# Reading a minibinder interface on a Klebsiella LysR-type domain

Target, an HTH lysR-type domain-containing protein from Klebsiella pneumoniae: MKLPPLNALRCFEAAARLLSLKLAASELCVTPSAVSQQIARLEETLNVPLFIRTPRRLQLTAVGEIYLRAVQPAFHQIAAATQRLQVPRDQKGGYQLYQRLRHSVAAAAAG

Starting minibinder, 67 residues: SSKEEKIAALKQIIKQFRDFIEQLKELVEAAKENGVDDEVVKQLESAIETLEKAIKEFEEEIEKLSS

Predicted structure:
């Protein structure tokens, strides 16, 4: 059973919201090439393009818009949970769960 | 053809979301076993519910396109 690549979802969500690989890369503290590679991996998994890429602009395909609407609220809920796990050190179980969540993301991206 | 491509894409998205839901359910169980803050558990459960609703909407769209 394979987790969707959470790094790819992060890259997709940022690029879709900002309509710019460069701005998404800046927000995520990675290179535009890294964002492009993660999005391409997601498109390969889904076997459809999510973006229309022209020299002038980045735009969502119709499927990309559907995917964004479904993914964005769930991603925000997971991000909120992740952020809460980073707060008190006396919640050892929370820190361990946070590390498992991050490792699941890394394993899916490597996969 | 375009209709068929949309159906195929929706089916792939549903498959991906179901795999994600299963892994989120495992994380919820681990969070409960480790006494993690209830708000973290609720946030993860809410994400599961959001994905389940999206799957249901996609299944309805596929049925509409197939009729």

The site is a largely hydrophobic, mostly helical surface. The binder's first helix lies against target L3, P4, L46, Y67, I78 and L97. Its second follows the target helix running from I66 to R84, and the loop between them sits near target G93 and L97.

All structures and binding outcomes here are computed, not measured. Each mutant is compared with the baseline, meaning the best design so far.

## 1. L10->E

Binder L10, in the first helix, only grazes target I66. When L10->E is introduced, predicted binding is weakened, and the baseline stays. The mutant has no reliable placement on the target. So slight a contact hardly explains this, but leucine may support the binder's own core, where a charge would fit poorly.

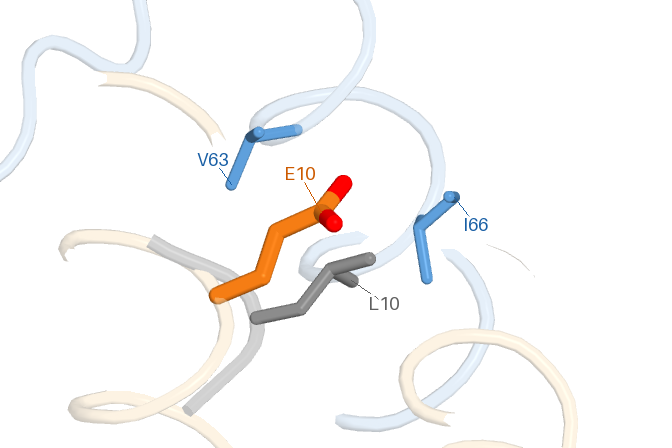
L10->E near target V63 and I66, with the old side chain gray, the new one orange and target residues blue. These views use one predicted model apiece and draw its polar contacts as dashes; the text follows the consensus of the predictions, so the two can differ.

## 2. A54->Q

Binder A54, in the second helix, lightly brushes target A70. I'd call A54->Q a clear loser for predicted binding, by a wide margin. No dependable complex emerges. Probably the helices approach too closely here to admit a long polar side chain.

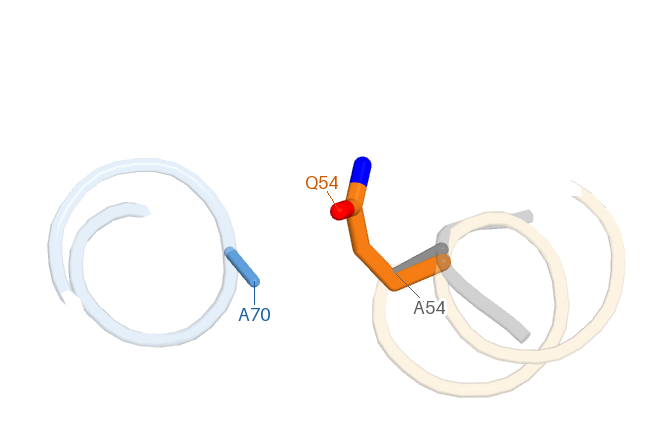
A54->Q beside target A70.

## 3. V36->Q

V36, in the binder's loop, rests against target G93 and L97. V36->Q yields a binder predicted to be tighter, and it becomes the baseline.

The glutamine lies against target Q86 and hydrogen bonds to its backbone. Binder N34 also gains contact with target P88, and binder A47 with target A74. The likely advantage is reach and polarity: a target loop can leave backbone groups free, and an amide can pair with them where valine cannot.

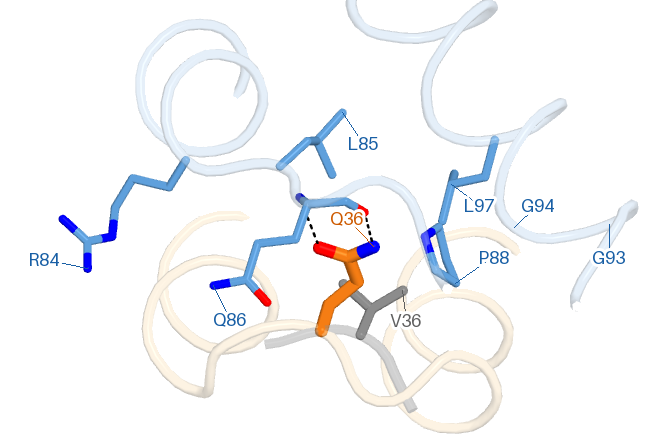
V36->Q with target Q86, P88, G93 and L97.

## 4. T50->R

Binder T50, in the second helix, touches target P73 and A74 and hydrogen bonds to target Q77. When T50->R goes into the baseline, modelled binding is weakened, so it is dropped.

Arginine keeps both nonpolar contacts but loses the hydrogen bond. The bond from binder A47's backbone to target Q77 also disappears, as does binder F17's contact with target V71. A short hydroxyl side chain seems better placed to meet that glutamine.

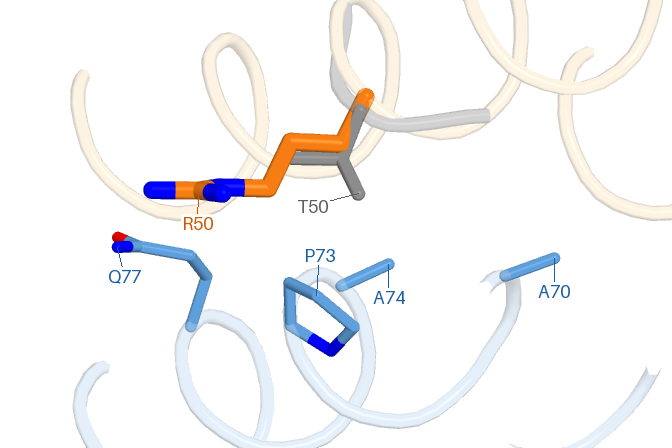
T50->R with target P73, A74 and Q77.

## 5. A31->W

Binder A31, late in the first helix, makes only glancing contact with target L97. I'd call A31->W a heavy loser for predicted binding. The mutant cannot be placed with confidence. An indole ring may simply need more room than this position offers, whether against the target or within the binder.

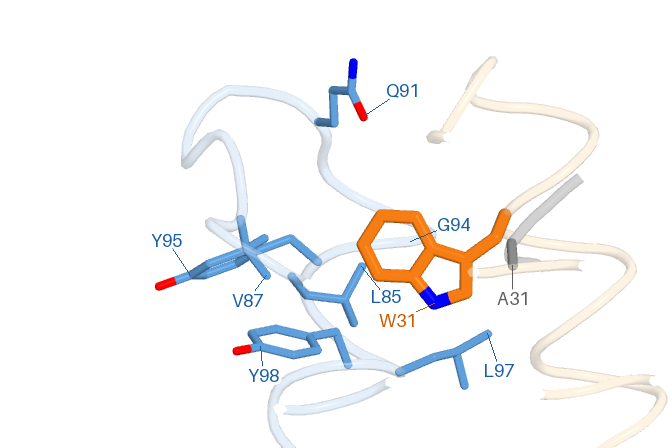
A31->W near target L85, G94, L97 and Y98.

## 6. L44->W

Binder L44, in the second helix, sits against target A81. L44->W yields a far looser binder in the prediction and is discarded. Its position on the target is uncertain. Both residues are hydrophobic, so I suspect shape: leucine may already fill the available space.

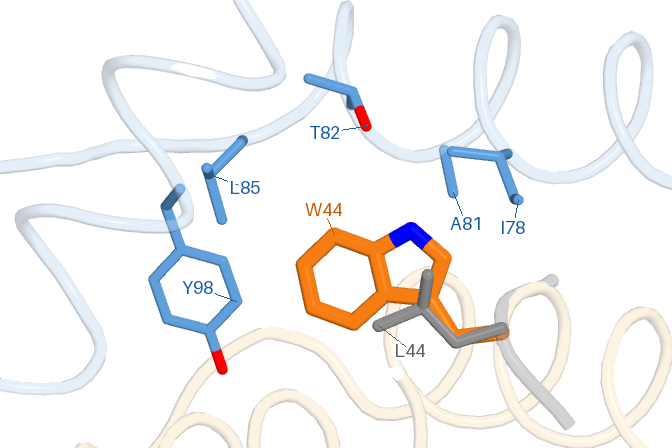
L44->W near target I78, A81 and L85.

## 7. L51->E

Further along that helix, binder L51 covers target A74. With L51->E introduced, predicted binding is greatly weakened, and the baseline holds. There is no trustworthy bound arrangement to inspect. Burying a carboxylate against alanine would strip away its water without supplying a partner, which plausibly accounts for the loss.

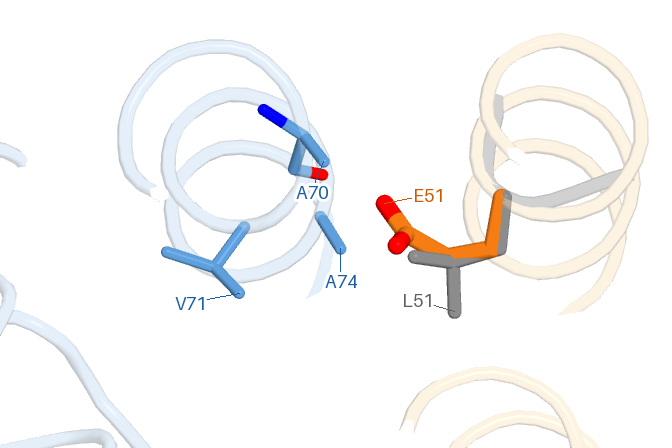
L51->E near target A70, V71 and A74.

## 8. I13->V

In the baseline, binder I13 of the first helix touches target L46 and Y67. I'd call I13->V a major loser for computed binding, so isoleucine stays.

Valine still meets target Y67 but no longer reaches target L46, and binder A47 loses target A74. One carbon is a small change for such a large effect. Isoleucine's extra length probably completes a snug fit that helps seat the whole binder.

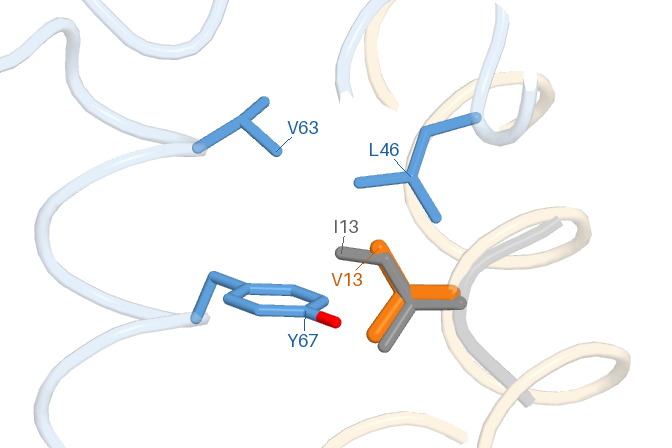
I13->V with target L46, V63 and Y67.

## 9. N34->H

Binder N34, at the end of the first helix, contacts target P88 and G94 and hydrogen bonds to the latter's backbone. N34->H yields a binder predicted to be about equivalent to the baseline, and it is not kept.

Histidine lies against target G93 and G94 without that hydrogen bond. Meanwhile, contact with target L97 passes from binder L27 to binder Q36. The gains and losses may roughly cancel.

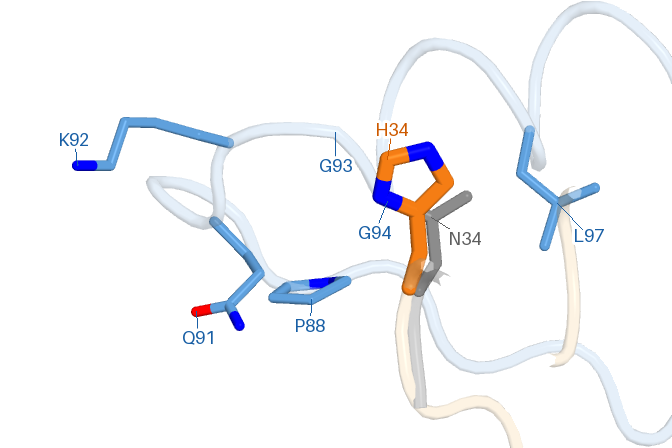
N34->H with target P88, G93, G94 and L97.

## 10. D19->Y

Binder D19, in the first helix, just skims target M1. When D19->Y is introduced, predicted binding is essentially unchanged, and so is the baseline. Tyrosine does make contact with target L3. That chain end may be too exposed or mobile for the added contact to count for much.

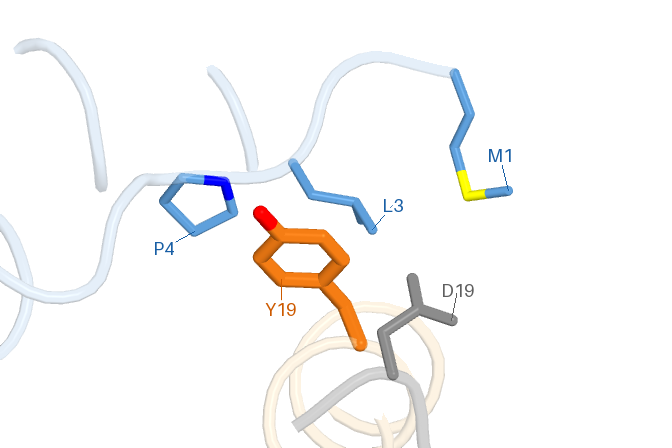
D19->Y near target M1, L3 and P4.

## 11. T50->S

Binder T50 again starts out touching target P73 and A74, with a hydrogen bond to target Q77. I'd call T50->S neutral for predicted binding, and threonine remains.

Serine gives up target P73 but retains A74 and the bond to Q77, while binder A54 settles against target A70. Together with the arginine mutant, this suggests that a short hydroxyl side chain matters more than threonine's methyl group.

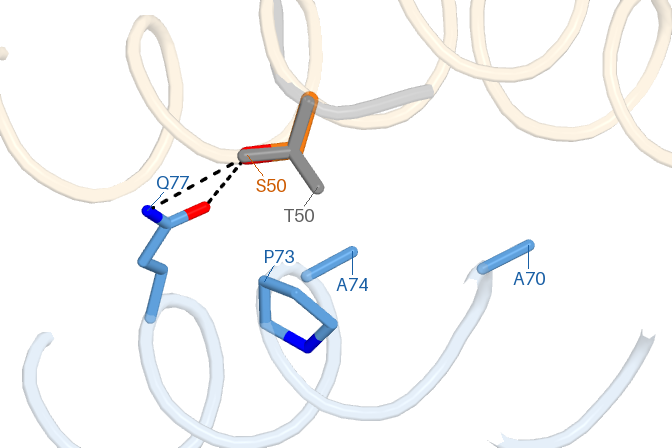
T50->S with target P73, A74 and Q77.

## 12. V40->E

Binder V40, early in the second helix, nestles against target R84 and L85. V40->E yields a much looser predicted binder and is set aside. The complex is too uncertain to read contacts from. A nearby arginine might suggest a salt bridge, but valine probably uses that residue's hydrocarbon stem and the adjacent leucine, a poor setting for a charge.

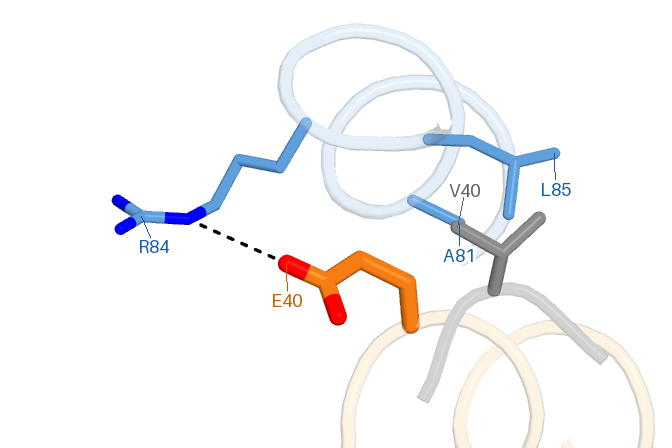
V40->E near target A81, R84 and L85.

## 13. F17->V

Binder F17, in the first helix, spans target Y67, A70 and V71. When F17->V is introduced, computed binding is weakened, so phenylalanine stays.

Valine hardly reaches target Y67. Binder Q16 loses its hydrogen bond to that tyrosine, and binder N34 loses target P88. New contacts from binder S46 to target Q77 and binder A54 to target A70 apparently do not make up for the missing ring.

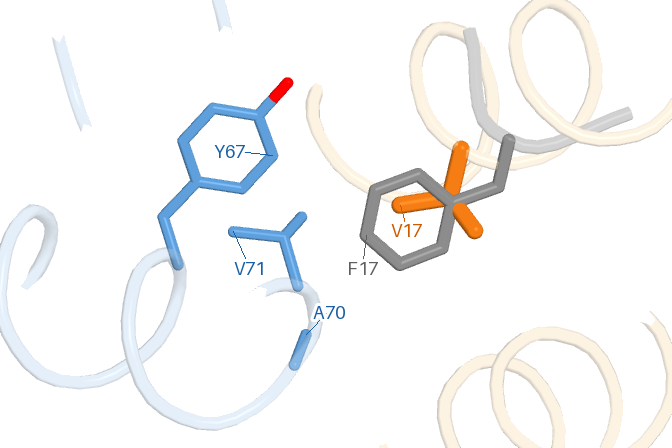
F17->V with target Y67, A70 and V71.

## 14. Q43->W

Binder Q43, in the second helix, lies over target A80 and A81. I'd call Q43->W a big loser for predicted binding, and it goes no further.

Tryptophan keeps those contacts and adds target Q77 and R84, while binder F17 loses target V71. The contacts alone don't explain so large a drop. The bulky ring may shift how the binder sits, so touching more residues need not mean fitting better.

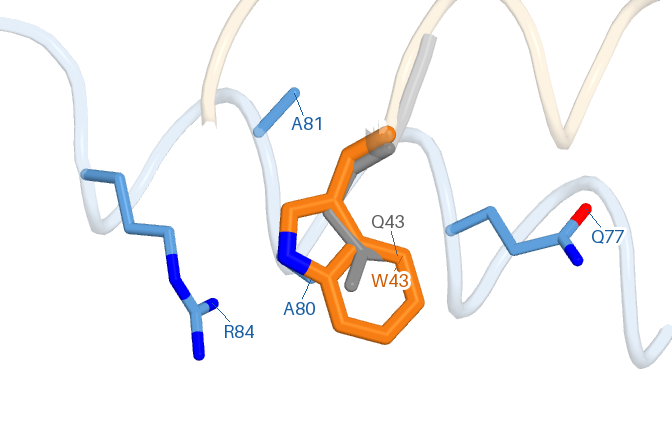
Q43->W with target Q77, A80, A81 and R84.

## 15. S46->G

Binder S46, in the second helix, leans against target Q77. S46->G yields a tighter predicted binder and joins Q36 in the baseline.

Position 46 now hydrogen bonds to target Q77 through its backbone. Glycine usually costs helix stability, but removing the side chain may let the glutamine approach closely enough to offset that.

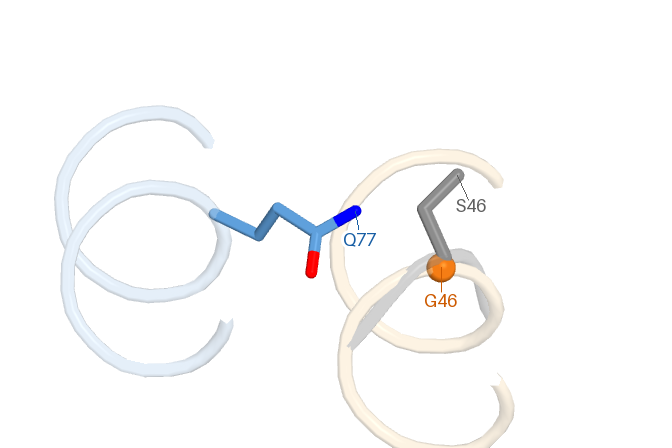
S46->G beside target Q77.

## 16. L27->W

Binder L27, in the first helix, touches target L97. When L27->W is introduced, predicted binding is improved, and the mutation is kept.

Tryptophan holds on to target L97 and also reaches P4, L6 and L101, linking hydrophobic residues from both ends of the target chain. Unlike positions 31, 43 and 44, this one appears to face a recess roomy enough for the ring.

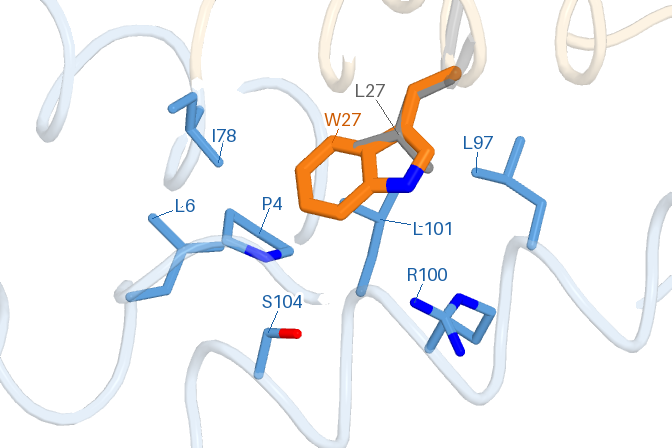
L27->W with target P4, L6, L97 and L101.

## The resulting design

The best design carries V36->Q, S46->G and L27->W. It has a confidently modelled interface and is predicted to bind far better than the starting binder.

Final sequence: SSKEEKIAALKQIIKQFRDFIEQLKEWVEAAKENGQDDEVVKQLEGAIETLEKAIKEFEEEIEKLSS

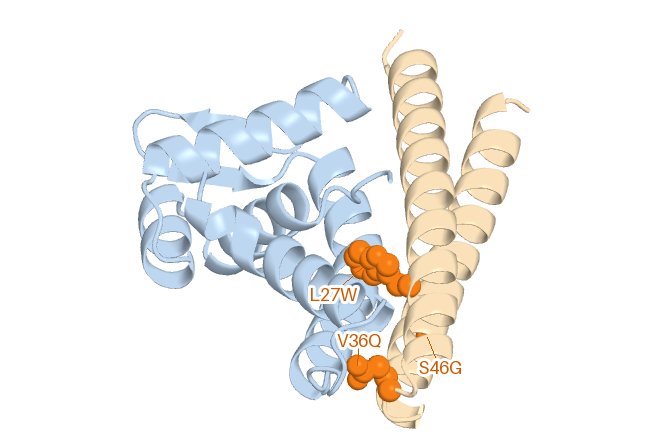
The whole final complex, with the target pale blue, the binder pale orange and side chains that differ from the start as orange spheres.

## What this target wants

The predictions favor a closely fitted hydrophobic face. On the binder's first helix, that means isoleucine at 13 for target L46 and Y67, phenylalanine at 17 for target Y67, A70 and V71, and tryptophan at 27 for target P4, L6, L97 and L101. Binder F20 and F58 also make hydrophobic contacts, though neither was varied. On the second helix, V40, L44 and L51 suit the target stretch from A74 to L85.

The favored polar contacts are specific: binder Q36 for the backbone of target Q86, and glycine at 46 plus threonine or serine at 50 for target Q77. Binder positions 19 and 34 tolerate the substitutions tried.

The models argue against glutamate at binder positions 10, 40 and 51, valine at 13 and 17, arginine at 50, glutamine at 54, and tryptophan at 31, 43 and 44. Extra bulk appears to help only where the target has hydrophobic space to receive it.